# Fitting a minibinder to a DUF4298 helix

On the DUF4298 domain-containing protein from Globicatella, the binding site is a largely helical surface where nonpolar side chains lie among acidic and basic ones. Covering it means displacing water from both kinds of group, so burial has to be weighed against the cost of desolvating charges.

Target sequence: MNKAKEVERLKELEKEFSEINATLAELDKVLHKVKKQMPKIKNFDKYYSSEEWFKHREMLDEGYFDELETTAILGEDYPYDTVFAIRNQAIEMLEIATELLK

Starting minibinder, 88 residues: LSEPEKAIIKAREIVAEMKKALTGTQAELFKAFGLGMSIVAELNGLMAKTPKETPEWKQMVSLAKEAVKLLYEINGLPMENAKAAKHQ

Here is the predicted structure of the unmutated complex.
């Protein structure tokens, strides 16, 4: 048994363990935020595919929302990109979960 | 049949449906996407409580990975509602 080799091995393992815990702590914070915002995410997804969105789109063109600082949710690309990102990140979470549980 | 064995049979059927949906209608794509997400979540839960390296565990891992790949492929296809919105 080589004491110096075992000490160096443990140092490496301890460093990796610390990095893993830091990453998991950051992930936990973000997962908590997503869970809290789930009703908003679900509401947005429903809204974007609804007749209400098209009605608001018409109202935008008529100037009804001119006083608002932003109407990005009625844009051609922003809401579509958000829907894609939601779905893609949901798949990524399942992919990561599969890798962690294997 | 155990829970893992039932899930494996179901997952194989869903994977086959997902593959077929890649050349199917929007309704078939929507259905296959939902089934794929659901089966991966089910397999993940069973993987967490099935002894590692057993034949059932290995099959569930393989099927979950295949379904994930197919989910990415399905999500990469255009949605008719989004295409309609962009053309207006």
């Amino acid at each position: 048994m080589n004491k110096a080799k075992e000490v160096e091995r443990l140092k490496e393992l301890e460093k990796e363990f610390s990095e893993i815990n830091a990453t998991l702590a950051e992930l936990d914070k973000v997962l908590h935020k997503v869970k809290k915002q789930m009703p908003k995410i679900k509401n947005f997804d429903k809204y974007y595919s609804s007749e209400e969105w098209f009605k608001h789109r018409e109202m935008l063109d008529e100037g009804y929302f001119d006083e608002l600082e932003t109407t990005a949710i009625l844009g051609e690309d922003y809401p579509y990109d958000t829907v894609f990102a939601i779905r893609n990140q949901a798949i990524e979470m399942l992919e990561i979960a599969t890798e962690l549980l294997k | 049949l155990s829970e893992p064995e039932k899930a494996i049979i179901k997952a194989r059927e869903i994977v086959a449906e997902m593959k077929k949906a890649l050349t199917g209608t929007q309704a078939e794509l929507f259905k296959a996407f939902g089934l794929g997400m659901s089966i991966v979540a089910e397999l993940n839960g069973l993987m967490a409580k099935t002894p590692k390296e057993t034949p059932e565990w290995k099959q569930m891992v393989s099927l979950a990975k295949e379904a994930v790949k197919l989910l990415y492929e399905i999500n990469g296809l255009p949605m008719e509602n989004a295409k309609a919105a962009k053309h207006q």

All structures and effects described here come from computation, and none was measured in an experiment. Mutations are always in the binder. Each design is built on the best one so far, the current lead, and compared with it.

## The charged flanks

What happens with Phe30→Glu, at a helix 2 position where the ring has no steady contact with the target?

Predicted affinity is higher, and this design becomes the current lead. Glu30 forms a salt bridge with target Arg87, which probably explains the gain.

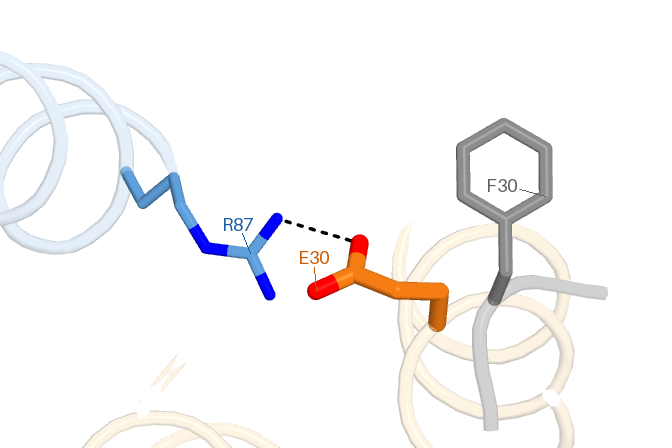
Phe30→Glu beside target Arg87, with the old side chain in gray, the new one in orange and target residues in blue. Only one of the repeated predictions is pictured each time, with dashes for its possible hydrogen bonds; the description keeps to bonds found in a majority of the models.

Binder Lys65, on helix 3, sits close to the like charge of target Lys102. How does Lys65→Glu fare?

It comes out ahead in the prediction and is kept. Glu65 pairs with target Lys102, and turning repulsion into attraction apparently outweighs having target Glu99 nearby.

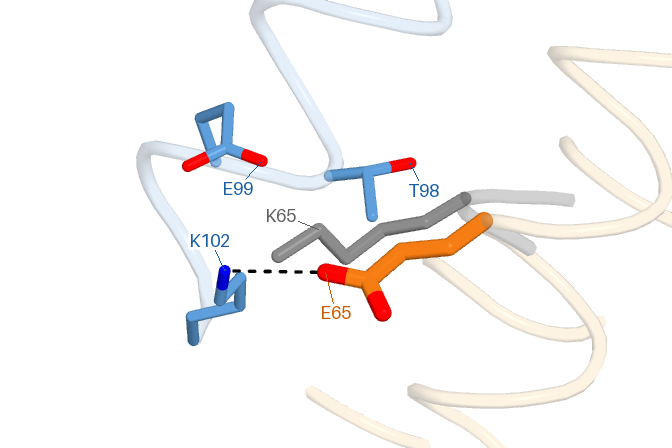
Lys65→Glu with target Thr98, Glu99 and Lys102.

## The terminal lysine and the helix face

The binder's loop residue Lys52 lies against target Lys102 and hydrogen-bonds to its backbone, while His87 on helix 3 rests on target Phe54. What does Lys52→Tyr + His87→Val do?

Predicted affinity is lower. Tyr52 only grazes target Lys102, and Val87 meets target Trp53 instead of Phe54. The lost hydrogen bond is a plausible cause, though either mutation could contribute.

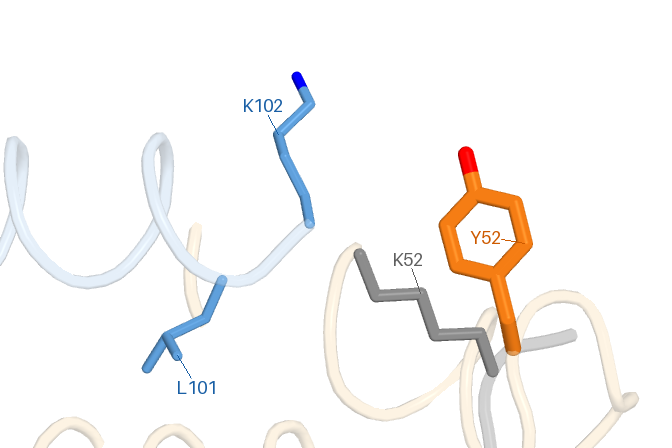
Lys52→Tyr with target Leu101 and Lys102.

On helix 3, binder Tyr72 covers target Ile91, Glu92 and Glu95 and hydrogen-bonds to Glu95. What follows from Tyr72→Thr?

The design falls behind in the prediction. Thr72 keeps only a faint contact with target Ile91. It still has a hydroxyl, but seems too short to bring it to the glutamate.

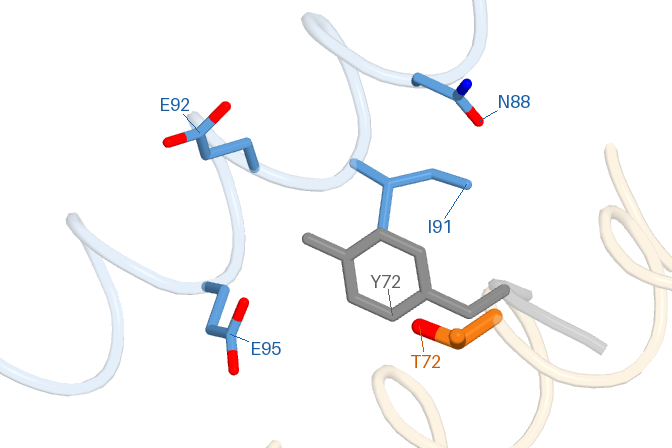
Tyr72→Thr with target Asn88, Ile91, Glu92 and Glu95.

Lys52→Trp + Ala64→Thr replaces the loop lysine bonded to target Lys102 and a helix 3 alanine that just reaches target Thr98. Where does it land?

It lands far behind in the prediction. Thr64 now sits against target Thr98, but Trp52 merely brushes target Leu101 and Lys102, and binder Asn44 loses contact with target Ala97. The missing backbone bond may matter, as may crowding at position 64.

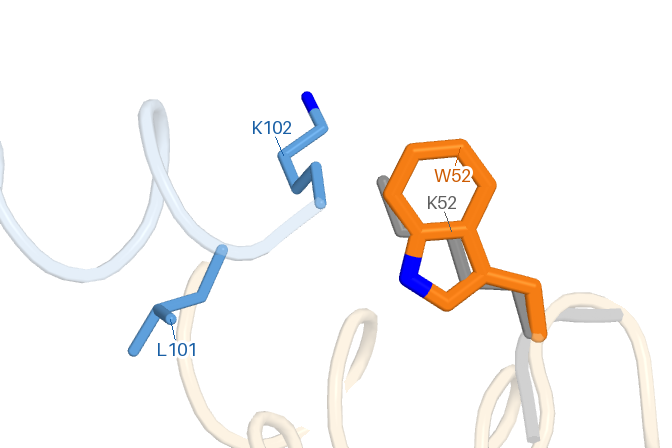
Lys52→Trp with target Leu101 and Lys102.

What about Met79→Gln, where the helix 3 methionine leans on target Tyr80?

Predicted affinity is about the same, so the current lead keeps Met79. Glutamine touches the same ring, perhaps because it has similar length and flexibility.

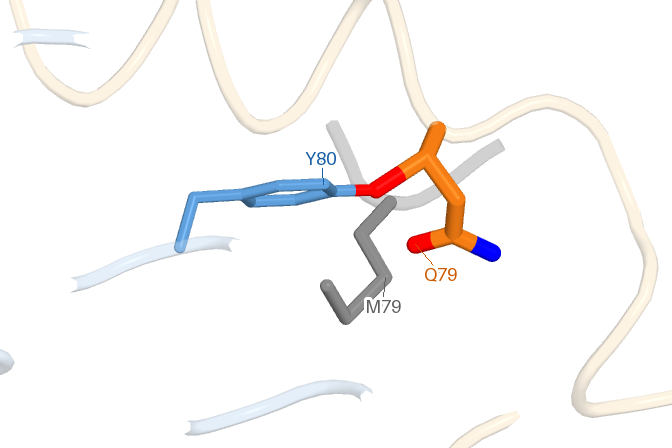
Met79→Gln with target Tyr80, the old binder laid onto the new pose.

Binder Leu71, also on helix 3, presses against target Ile91. How does Leu71→Val compare?

The variant has lower predicted affinity. Val71 still meets target Ile91. Binder Met37 and Gln88 gain contacts with target Ile91 and Phe54, respectively, while binder Tyr72 loses target Glu92. These shifts do not clearly explain the drop, although shorter valine may fill the space less well.

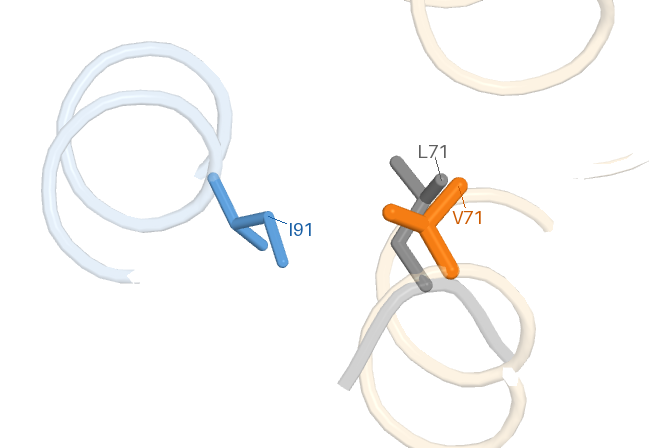
Leu71→Val with target Ile91.

What is the effect of Lys52→Glu, which reverses the charge of the loop residue bonded to the backbone of target Lys102?

It comes out behind in the prediction. Glu52 makes no lasting contact with the target. The position seems to need a donor suited to reaching the backbone, and a carboxylate cannot donate a hydrogen bond.

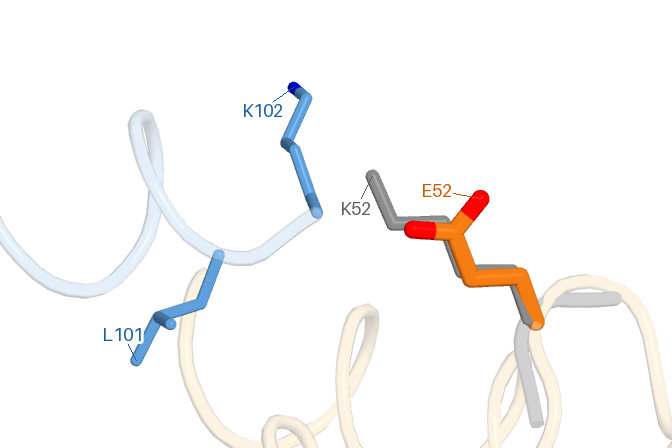
Lys52→Glu with target Leu101 and Lys102.

## The stretch from target Arg87 to Leu101

Binder Phe33 on helix 2 lies over target Arg87 and Ile91, while binder Tyr72 spans target Ile91, Glu92 and Glu95. What does Phe33→Glu + Tyr72→Leu give?

Predicted affinity is much lower. Glu33 forms a salt bridge with target Arg87 but leaves Ile91, and Leu72 touches only that isoleucine. Binder Glu65 gains packing against target Lys102, but binder Met37, Lys52 and Leu71 each lose a packing contact. The new charge pair probably cannot make up for two missing rings.

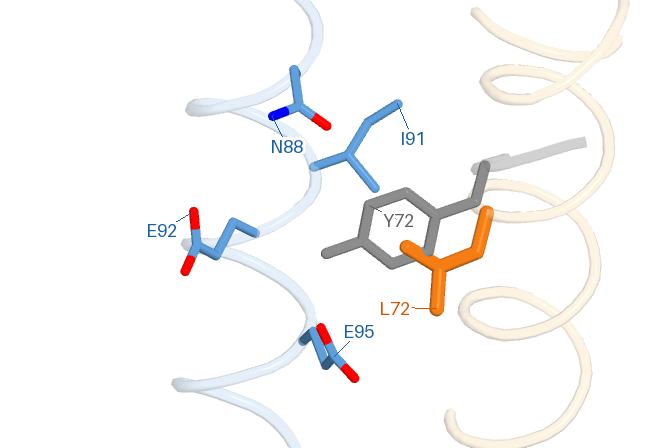
Tyr72→Leu with target Asn88, Ile91, Glu92 and Glu95.

On helix 2, binder Asn44 touches target Ala97 and Leu101 and hydrogen-bonds to Thr98. How does Asn44→Leu + Lys52→Phe do, given that it also replaces the loop's partner for target Lys102?

The prediction puts it far behind. Leu44 contacts the same target residues without the hydrogen bond, and Phe52 scarcely reaches target Lys102. Losing both polar links may account for the size of the drop.

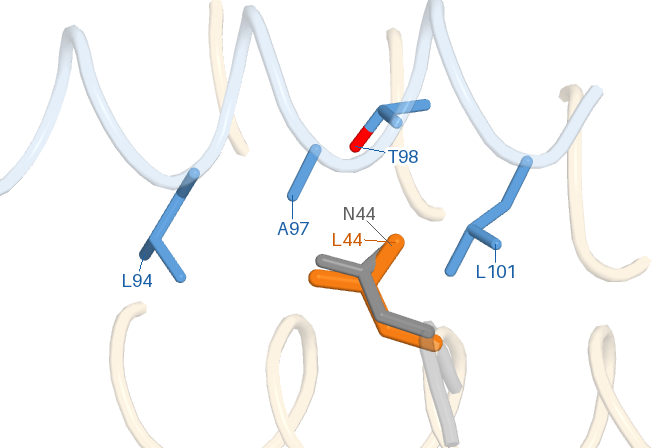
Asn44→Leu with target Leu94, Ala97, Thr98 and Leu101.

And Asn44→Leu + Val68→Thr, which changes that same partner of target Thr98 along with a helix 3 valine resting on target Glu95?

Here predicted affinity is lower. Leu44 spreads over target Leu94, Ala97, Thr98 and Leu101, and Thr68 stays on target Glu95. The added nonpolar contact may not repay the lost hydrogen bond, but the two mutations cannot be separated.

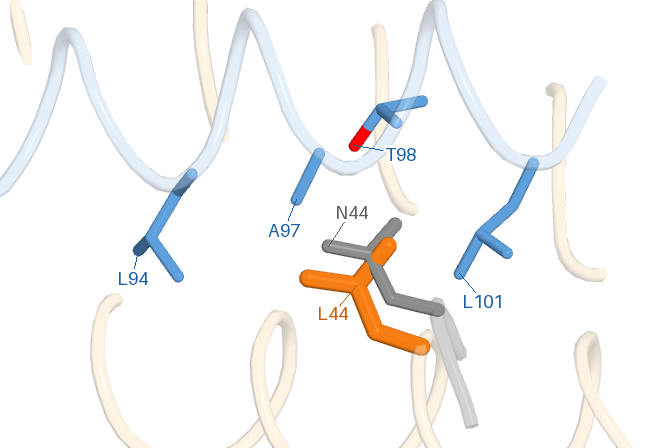
Asn44→Leu among target Leu94, Ala97, Thr98 and Leu101.

What does Phe33→Val alone do, at the ring that covers target Arg87 and Ile91?

It comes out far behind in the prediction. No reliable bound arrangement emerges, so new contacts cannot be described. The large ring is likely a main support of the interface.

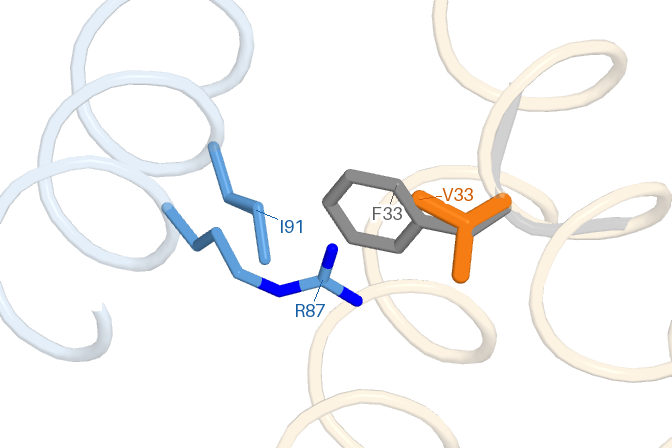
Phe33→Val with target Arg87 and Ile91, the variant laid onto the earlier design's pose.

Tyr72→Arg puts a positive charge where tyrosine touches target Ile91 and Glu92 and bonds to Glu95. Which way does the prediction move?

It moves toward lower predicted affinity. Arg72 keeps target Ile91 and forms a salt bridge with Glu95, but loses Glu92. A flexible chain presumably fits this surface less well than a rigid ring.

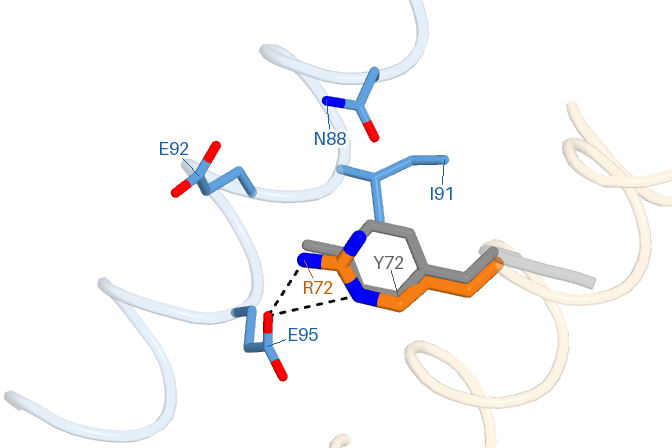
Tyr72→Arg with target Asn88, Ile91, Glu92 and Glu95.

Binder Glu30 pairs with target Arg87, and binder Asn44 bonds to target Thr98. What comes of Glu30→Gln + Asn44→Leu?

Predicted affinity is far lower. Neutral Gln30 has no steady partner, and Leu44 lies against target Ala97, Thr98 and Leu101 with no hydrogen bond. Both losses probably count.

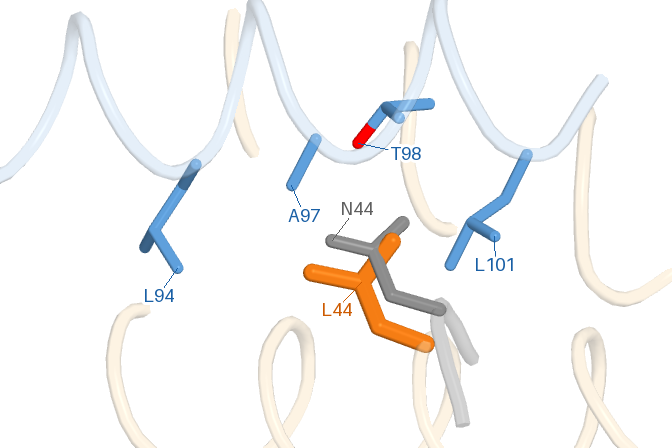
Asn44→Leu near target Leu94, Ala97, Thr98 and Leu101.

## Along binder helix 3 and its neighbors

In the current lead, Trp57 rests on target Lys102, while Lys86, at the other end of helix 3, has no steady contact. How does Trp57→Phe + Lys86→Arg fare?

It comes out ahead in the prediction, and both mutations are carried forward. Phe57 retains target Lys102, and Arg86 lightly touches target Glu76, Asp77 and Tyr80. Arginine may suit that acidic patch, but these contacts are too faint to settle which mutation helps.

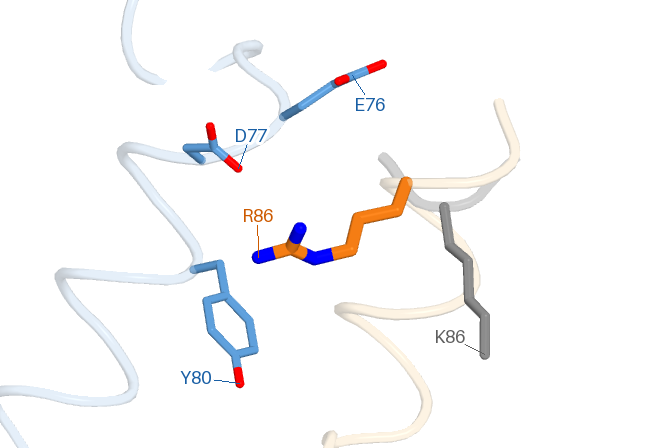
Lys86→Arg with target Glu76, Asp77 and Tyr80.

Binder Asn75 on helix 3 contacts target Phe84 and Ile91 and hydrogen-bonds to Arg87. What does Asn75→Leu change?

The designs are about level in the prediction, and Asn75 stays. Leu75 lies against target Phe84, Arg87, Asn88 and Ile91, so broader packing may offset the lost bond.

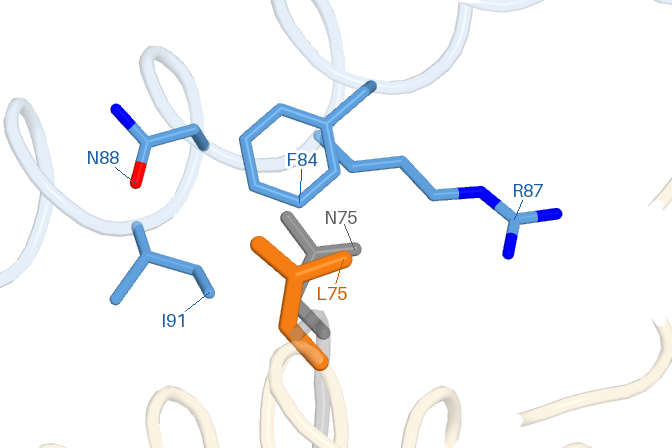
Asn75→Leu with target Phe84, Arg87, Asn88 and Ile91.

Val40→Thr + Pro78→Ala alters a helix 2 valine that sits on target Leu94 and a helix 3 proline that skims target Tyr80. What is the result?

Predicted affinity is higher, making this the current lead. Thr40 stays on target Leu94, and Ala78 just reaches target Arg87. Elsewhere, binder Ala48 takes up the contact with target Leu101 that binder Asn44 loses, binder Tyr72 adds target Asn88, and binder Arg86 hydrogen-bonds to target Tyr48. Removing proline may let the helix settle better, though neither mutation is tested alone.

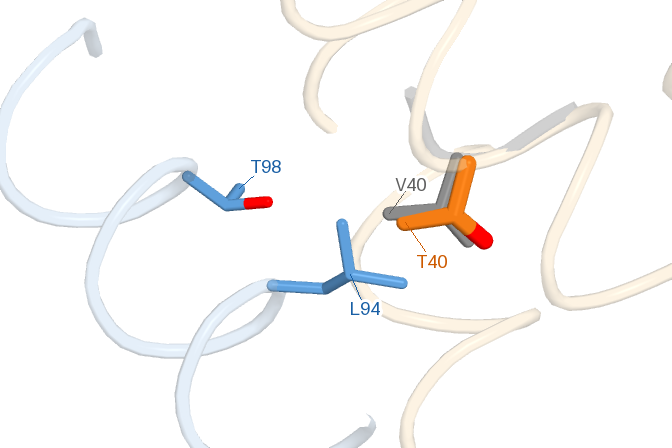
Val40→Thr with target Leu94 and Thr98.

Binder Tyr72 now covers target Asn88, Ile91 and Glu95, still bonding to the glutamate. How does Tyr72→Gln compare?

It falls behind in the prediction. Gln72 only grazes target Ile91 and Glu95, and binder Met37, Lys83 and His87 each lose a contact. An amide can donate hydrogen bonds, but seems to lack the reach and surface needed here.

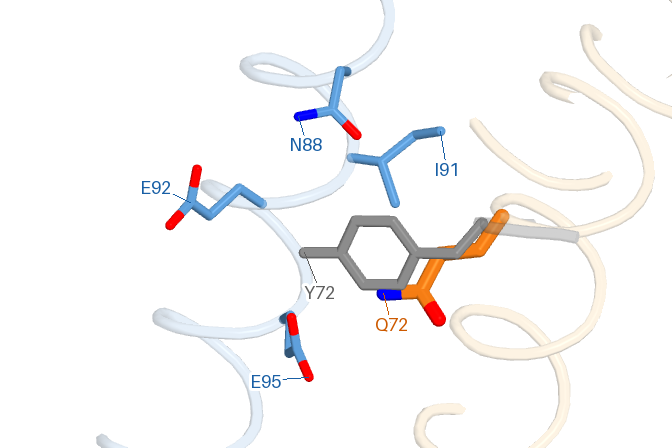
Tyr72→Gln with target Asn88, Ile91, Glu92 and Glu95.

What does Tyr72→Lys do at the same spot over target Asn88, Ile91 and Glu95?

Predicted affinity is lower. Lys72 forms a salt bridge with target Glu95 but gives up the ring's packing, and binder Met37 also loses target Ile91. As with arginine, charge pairing appears not to replace the ring's fit.

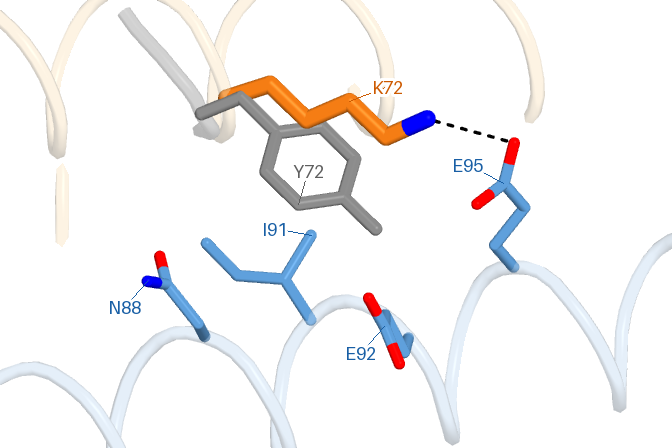
Tyr72→Lys with target Asn88, Ile91, Glu92 and Glu95.

## The interface as a whole

The best design carries Phe30→Glu + Val40→Thr + Trp57→Phe + Lys65→Glu + Pro78→Ala + Lys86→Arg. Its predicted affinity is far higher than that of the start, and its interface is modelled with confidence.

Its sequence: LSEPEKAIIKAREIVAEMKKALTGTQAELEKAFGLGMSITAELNGLMAKTPKETPEFKQMVSLAEEAVKLLYEINGLAMENAKAARHQ

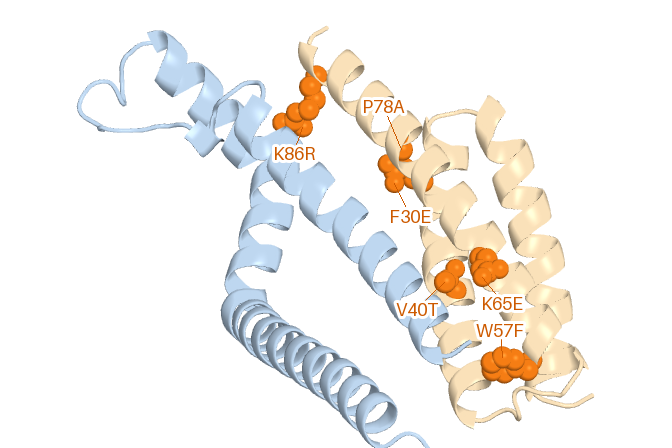
The final complex, with the target in pale blue, the binder in pale orange and side chains that differ from the start as orange spheres.

The predictions favor large side chains around target Ile91. That means a binder with phenylalanine at 33, leucine at 71 and tyrosine at 72, whose hydroxyl also reaches target Glu95. On the flanks, they favor glutamates at binder positions 30 and 65, facing target Arg87 and Lys102.

They also favor keeping binder Lys52 bonded to the backbone of target Lys102, and probably binder Asn44 bonded to target Thr98, although that asparagine is only ever replaced alongside another residue. Binder Thr40, Phe57, Ala78 and Arg86 are supported only in pairs, while positions 75 and 79 tolerate leucine and glutamine, respectively.

The changes to avoid, according to the predictions, are shrinking the central side chains, trading their rings for salt bridges, and placing an acidic or, less certainly, an aromatic residue at binder position 52.